# Shaping a nanobody interface on a tautomerase family protein

The target was a tautomerase family protein. The nanobody's modelled site on it spanned two helical segments, the loops beside them and an N-terminal stretch containing a run of acidic residues.

Target sequence: MRLGSHAPDAAWESQSDESEEEKVMPVAEIHVHEGRYDEPRLAKLGEAIQGALEAVLEVPPEDYFRIVHILPSHGFTHTPSFLGLTYSEDFILLKLTFIAGRPKEVRLALLKELNVRIVAATGVSPDDLAVLLHELPGENISFGQGLAQRAHISGGT

Starting nanobody: EVQLVESGGGLVQPGGSLRLSCAASGFTLSDYSVSWVRQAPGKGLEWIGRINYKGNIIYNPSLESLVTISRDNSKNTLYLQMNSLRAEDTATYYCARHRKGNPTSFKGIDYWGQGTTVTVSS

Co-folded model of the target and the binder:
Amino acid sequence: MRLGSHAPDAAWESQSDESEEEKVMPVAEIHVHEGRYDEPRLAKLGEAIQGALEAVLEVPPEDYFRIVHILPSHGFTHTPSFLGLTYSEDFILLKLTFIAGRPKEVRLALLKELNVRIVAATGVSPDDLAVLLHELPGENISFGQGLAQRAHISGGT
Amino acid sequence: EVQLVESGGGLVQPGGSLRLSCAASGFTLSDYSVSWVRQAPGKGLEWIGRINYKGNIIYNPSLESLVTISRDNSKNTLYLQMNSLRAEDTATYYCARHRKGNPTSFKGIDYWGQGTTVTVSS
């Protein structure tokens, strides 16, 4: 990697030349109440999630892992309200796991984009989407063969 | 030789507007994801927003109502329009090119401009 002028206060990361294998591979886990989401609505939800990931994180359209957890009422319990928000039977808990390295502001932009797109696609209240973002260093994920295919983009701060 | 040169900074009154430019040379701006980033005195880097090679723009949500990013491909120049400026927007503003394949992290920036300073004061 060649650096032009340096950012004034940036700590320099360990170098990696390294480059073309840095694509993020988000894994989405979607938790919804049984009876609230039919297959067309789940398809719109999945498309909205993918669209947000493409727009904010530049995930390729061909890169996706989505798991839908359709849960009976005794397996998915939450307060009806929290922090001034009101939750309905359409409440969604979305967990996204991806490789670390996005600045705080990019992650905040992702939270906003997810809400905008999911509300537009499914008609749920903006209050009904809770999101957890989980970041992993590249050495903590294997996509197969017992290898960490992204270990070279782990962790350095 | 790859270069990014920011311009358009200066002194502005609170509530004012300012347009910054980032002139790119040695590469085609529209082939890369390019960010605006700022650093207030004594503070860390704050990402403002990014335009990618497809022209898709994302913003820091806390600044989205105050800023607009645009690109003029015929001039190989990136712009940052800032409105309703406040004292807390005083900072050095940089444009930064992301390495292909790592368009969304600071680790993936391979070239920075020198920066242009904006001072918001009465």

All structures and binding effects described here were computed, not measured. Numbering runs sequentially along each chain and follows no antibody scheme. Each variant was made from, and compared with, the best design at that point, called the parent.

## CDR3 and the residues around target Glu58

The first variant combined Ser105Trp and Asp110Gln in CDR3, the third binding loop, and was predicted to bind about as well as the starting design. Ser105 had only grazed target Gly101, Arg102 and Pro103, whereas the larger tryptophan rested against the latter two. Gln110 hydrogen-bonded to target Asp17, where Asp110 had lacked a steady partner. However, the pose shifted, costing binder Asn102 its hydrogen bond to target Glu22 and binder Thr104 its packing against target Arg102. Gains and losses may have cancelled, and the parent was kept.

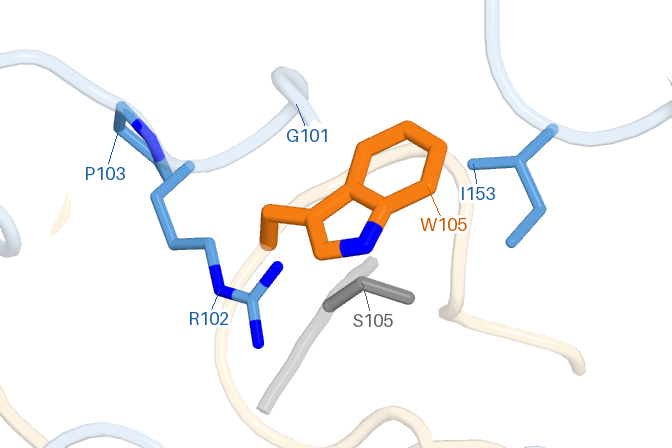
Ser105Trp beside target Gly101, Arg102 and Pro103, with the old side chain in gray, the new one in orange and target residues in blue. Here and below, any dashes link polar atoms that lie close in one sampled model; some don't hold up in repeat predictions, and the text doesn't count them.

Ser33Lys in CDR1, together with Asn52Lys in CDR2, was expected to reduce affinity. Both original residues met target Glu58, serine through a hydrogen bond and asparagine through packing. The variant could not be placed reliably on the target. Although lysine complements glutamate's charge, two long side chains may have crowded a spot suited to short ones.

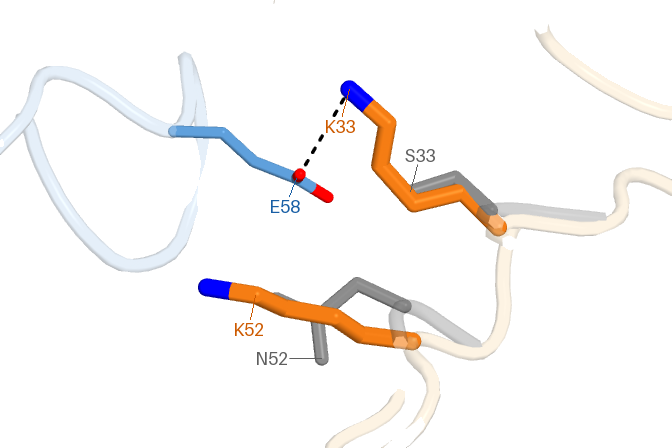
Ser33Lys and Asn52Lys around target Glu58.

A variant with Arg99Leu and Asp110Asn in CDR3 was predicted to bind worse. Arg99 had brushed target Ser19 and Glu22, while Asp110 had no lasting contact. No dependable pose emerged, but losing a positive charge near the acidic stretch could have contributed.

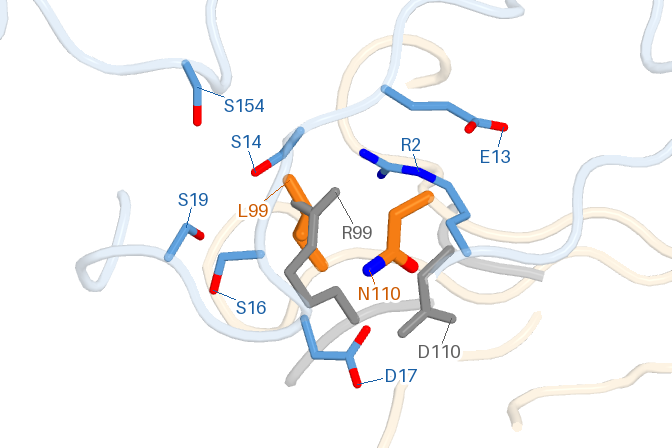
Arg99Leu and Asp110Asn, with target residues including Ser16, Asp17 and Ser19.

Pairing Asn52Arg in CDR2 with Lys100Asn in CDR3 lowered the expected affinity. Asn52 had lain against target Glu58, and Lys100 had lightly touched target Ser19. The new contacts were uncertain, so either added bulk at 52 or lost charge at 100 might have been responsible.

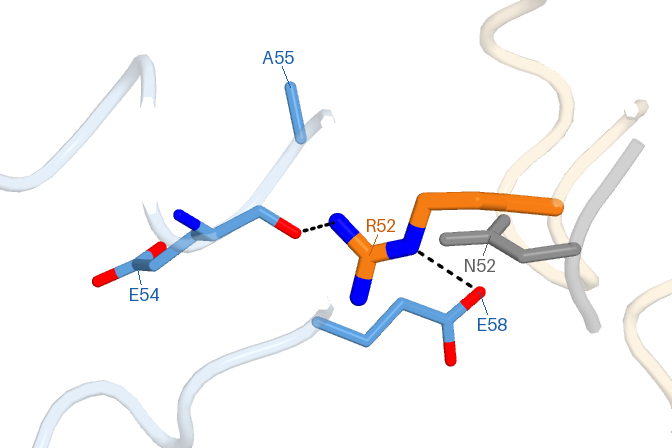
Asn52Arg near target Glu54, Ala55 and Glu58.

## The contact with target Pro103

The CDR3 substitutions Lys100His and Phe106Asn were expected to reduce affinity. Lys100 had made only a glancing contact with target Ser19, but Phe106 had packed against target Pro103. Aromatic rings sit well on proline, and a small polar amide would probably replace that surface poorly, though there was no reliable pose to confirm it.

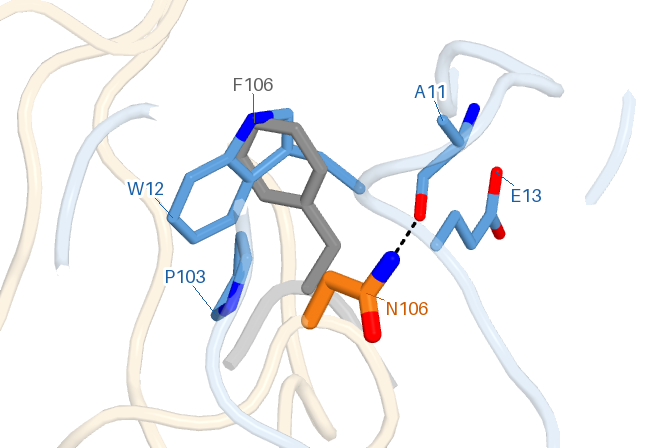
Phe106Asn with target Ala11, Trp12, Glu13 and Pro103.

With Phe106Ile and Lys107Asp, the nanobody was predicted to bind worse, and its placement was unresolved. Isoleucine kept position 106 hydrophobic, but its branched shape may have suited target Pro103 less well. The charge reversal at 107, where lysine had skimmed target Ser14 and Ser154, was another possible cause.

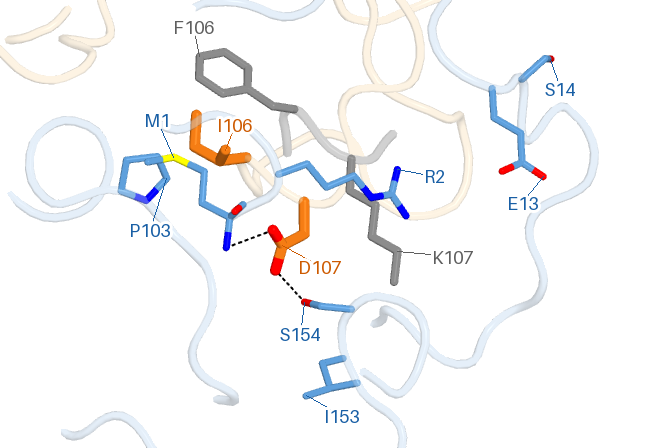
Phe106Ile and Lys107Asp, with target residues including Ser14, Pro103 and Ser154.

Thr104Gly plus Phe106Leu also weakened predicted binding. In the parent, Thr104 sat against target Leu57 and Arg102, and Phe106 against target Pro103. The variant gave no trustworthy pose. Glycine would have removed the threonine's side-chain packing and may have loosened CDR3.

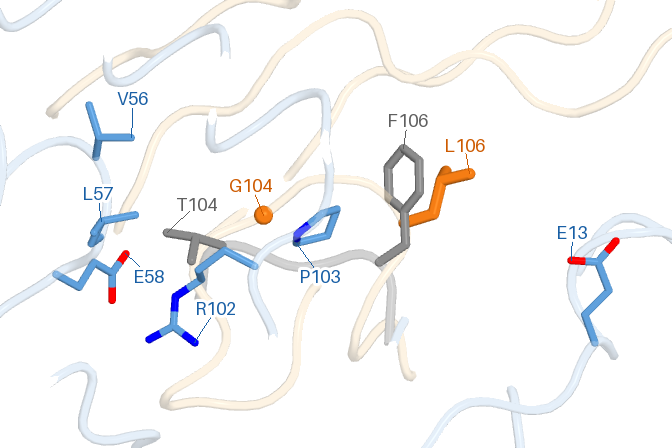
Thr104Gly and Phe106Leu near target Leu57, Arg102 and Pro103.

Asn52Thr plus Phe106Leu was expected to enhance affinity, and this variant became the parent. The compact Thr52 preserved packing against target Glu58, while Leu106 kept the contact with target Pro103 and also reached Trp12. Elsewhere, binder Leu45 met target Trp12 and binder Thr104 met target Glu58, although binder Arg50 lost its packing against Glu58 and its hydrogen bond to the target Ala55 backbone. Neither substitution could be credited alone, but leucine was evidently tolerable here, which cast suspicion on Thr104Gly in the preceding variant.

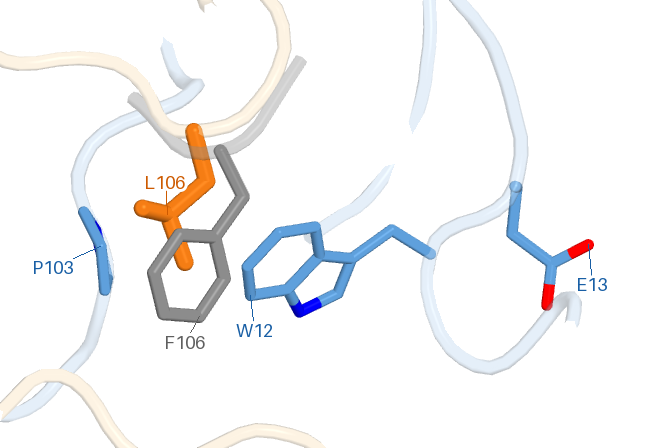
Phe106Leu beside target Trp12, Glu13 and Pro103.

## The CDR3 tip and target Arg102

A variant adding Gly101Thr and Asn102Asp was predicted to bind better, and both substitutions were carried forward. Gly101 had made no steady contact, whereas threonine lightly touched target Asp17, Glu18, Glu21 and Glu22. Binder Asn102 had packed against target Glu22 and hydrogen-bonded to its backbone. The aspartate instead formed a salt bridge with target Arg102. That charge pairing was a plausible source of the gain, though its effect was not separated from the threonine's.

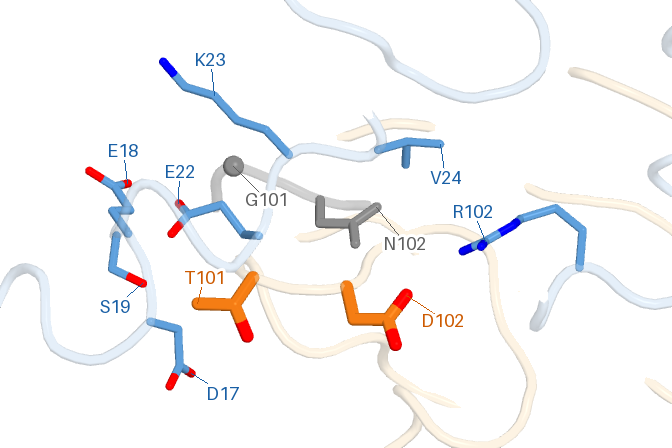
Gly101Thr and Asn102Asp, with target residues including Glu22, Lys23 and Arg102.

Thr101Val with Thr104Glu was expected to reduce affinity sharply relative to this new parent. Thr101 had only skirted the acidic stretch, but Thr104 had nestled against target Leu57, Glu58 and Arg102 and hydrogen-bonded to the arginine. No convincing pose was found. A longer, negative side chain at 104 may have fitted badly and repelled target Glu58, while valine removed the hydroxyl at 101.

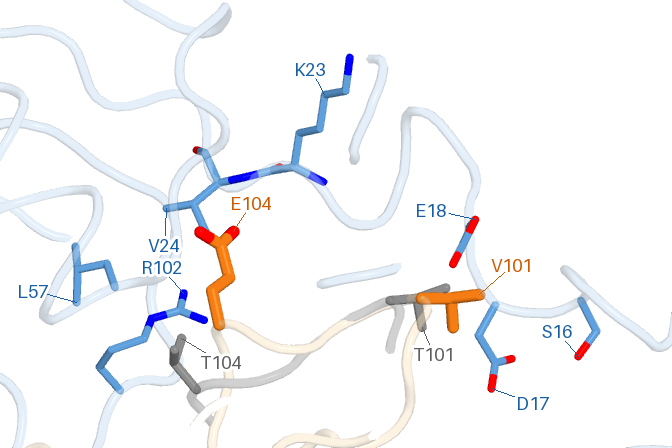
Thr101Val and Thr104Glu laid onto the parent's pose, near target Asp17, Glu18, Leu57 and Arg102.

## CDR3 between the target's N-terminus and loops

The variant carrying Ser105Phe and Tyr111Trp was predicted to bind far worse. Ser105 had rested on target Gly101, and Tyr111 on target Gly4. Contacts with glycine lie close to the backbone, so larger rings may have lacked room. Without a reliable pose this remained tentative, especially as tryptophan at 105 had been accommodated in an earlier variant.

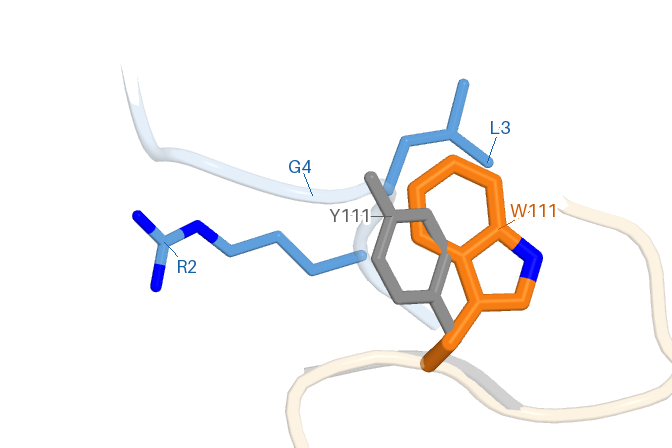
Tyr111Trp laid onto the parent's pose, beside target Arg2, Leu3 and Gly4.

Ser33Arg in CDR1 and Tyr111Arg in CDR3 together brought a large drop in expected affinity. They replaced the serine that hydrogen-bonded to target Glu58 and the ring that covered target Gly4, leaving the pose uncertain. Like lysine, arginine may have been too long for position 33, and at 111 it could have been repelled by target Arg2.

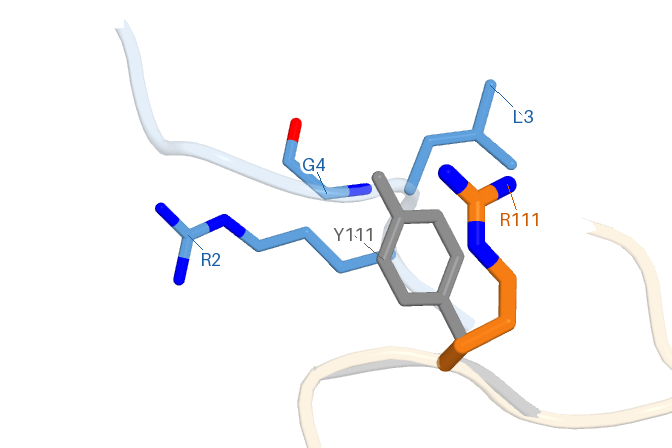
Tyr111Arg overlaid on the parent's pose, with target Arg2, Leu3 and Gly4.

Combining Thr101Arg and Thr104Asn gave a nanobody predicted to bind much worse, with no settled placement. Arginine might have seemed a match for the acidic residues that Thr101 grazed. Any such benefit was perhaps outweighed by its bulk, or by asparagine failing to reproduce Thr104's packing and its hydrogen bond to target Arg102.

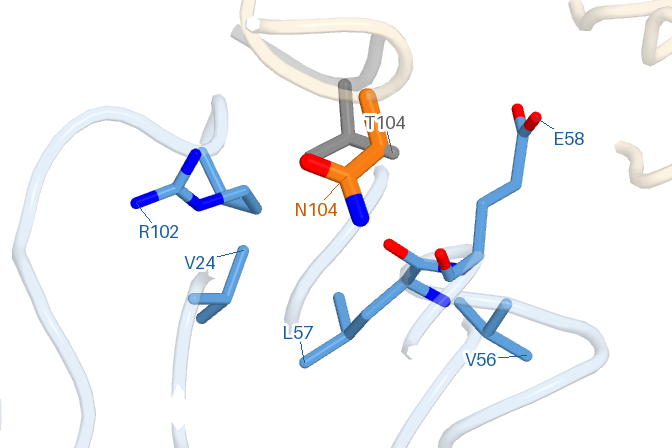
Thr104Asn laid onto the parent's pose, near target Leu57, Glu58 and Arg102.

## The CDR2 edge and CDR3 flanks

Tyr59Leu in CDR2, with the reversion Leu106Phe in CDR3, was expected to enhance affinity, and the variant became the parent. Position 59 made only faint contact with target Ala109 before and after, and both residues at 106 packed against target Pro103. The pose shifted, but these contacts did not explain the improvement.

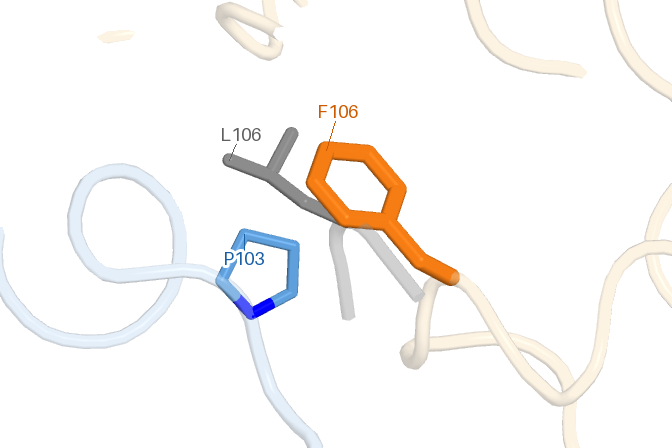
Leu106Phe against target Pro103.

After Ile109Leu and Asp110Thr near the base of CDR3, the nanobody was predicted to bind worse. Neither residue at 109 touched the target steadily, and Thr110 lost the aspartate's marginal contact with target Arg2. The pose moved and binder Asp102 stopped packing against target Lys23, suggesting an indirect effect on how the loop was held.

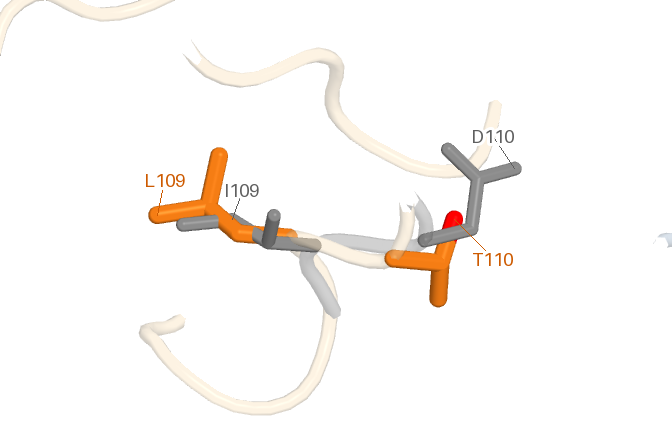
Ile109Leu and Asp110Thr, with the parent laid onto the new pose and no target residue close enough to draw.

Thr101Ile and Tyr111Asp were expected to reduce affinity greatly. Thr101 had come to rest against target Glu20, whereas isoleucine lay against Ser19. Tyr111 had brushed target Leu3 and Gly4, but aspartate found no steady partner. Binder Trp47 also lost its packing against target Pro103. Removing a hydroxyl beside the acidic stretch, or a ring that supported the loop, could have mattered.

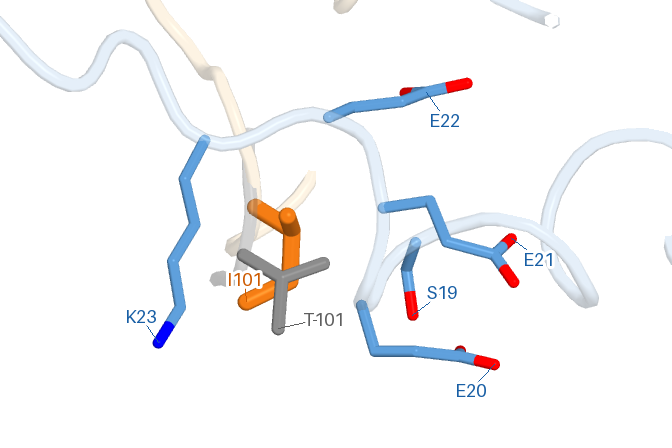
Thr101Ile beside the target stretch from Ser19 to Lys23.

## The whole interface

The best design carried Asn52Thr, Tyr59Leu, Gly101Thr and Asn102Asp, with the original phenylalanine back at 106. It was predicted to bind far better than the starting nanobody, although confidence in its modelled interface was only moderate.

Final sequence: EVQLVESGGGLVQPGGSLRLSCAASGFTLSDYSVSWVRQAPGKGLEWIGRITYKGNIILNPSLESLVTISRDNSKNTLYLQMNSLRAEDTATYYCARHRKTDPTSFKGIDYWGQGTTVTVSS

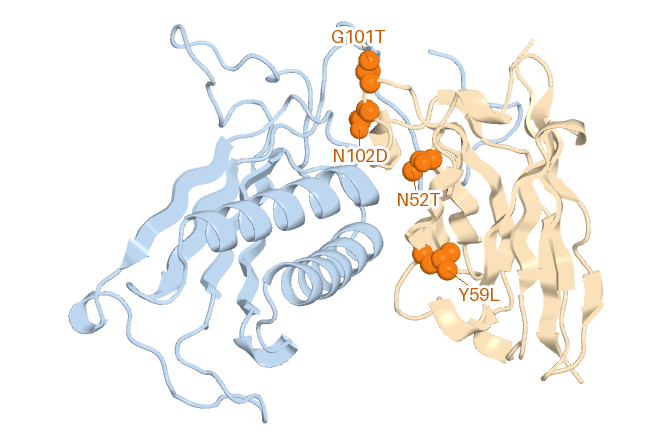
The final complex, with the target in pale blue, the binder in pale orange and side chains that differ from the start as orange spheres.

The predictions favored surrounding target Glu58 with short polar side chains, binder Ser33 and Thr52, alongside a salt bridge from binder Arg50. At target Arg102, they favored an aspartate at binder position 102 for charge pairing and a threonine at 104, which supplied a hydrogen bond while packing against target Leu57 and Glu58. The preferred CDR3 also placed the small, polar Thr101 against target Glu20 and a hydrophobic residue at 106, phenylalanine or leucine, against target Pro103.

The framework contributed too, though its contacts were never varied. Binder Trp47 lay against target Pro103, Glu105 and Val106, binder Pro61 met target Leu108 and Ala109, and binder Glu64 formed a salt bridge with target Lys112.

Because substitutions came in pairs, these single-position preferences remained inferences. Within that limit, the predictions argued against long basic side chains at binder positions 33 and 52, a small polar residue at 106, and replacing Thr101, Thr104 or Tyr111. They favored matching the target's charges with side chains compact enough to fit.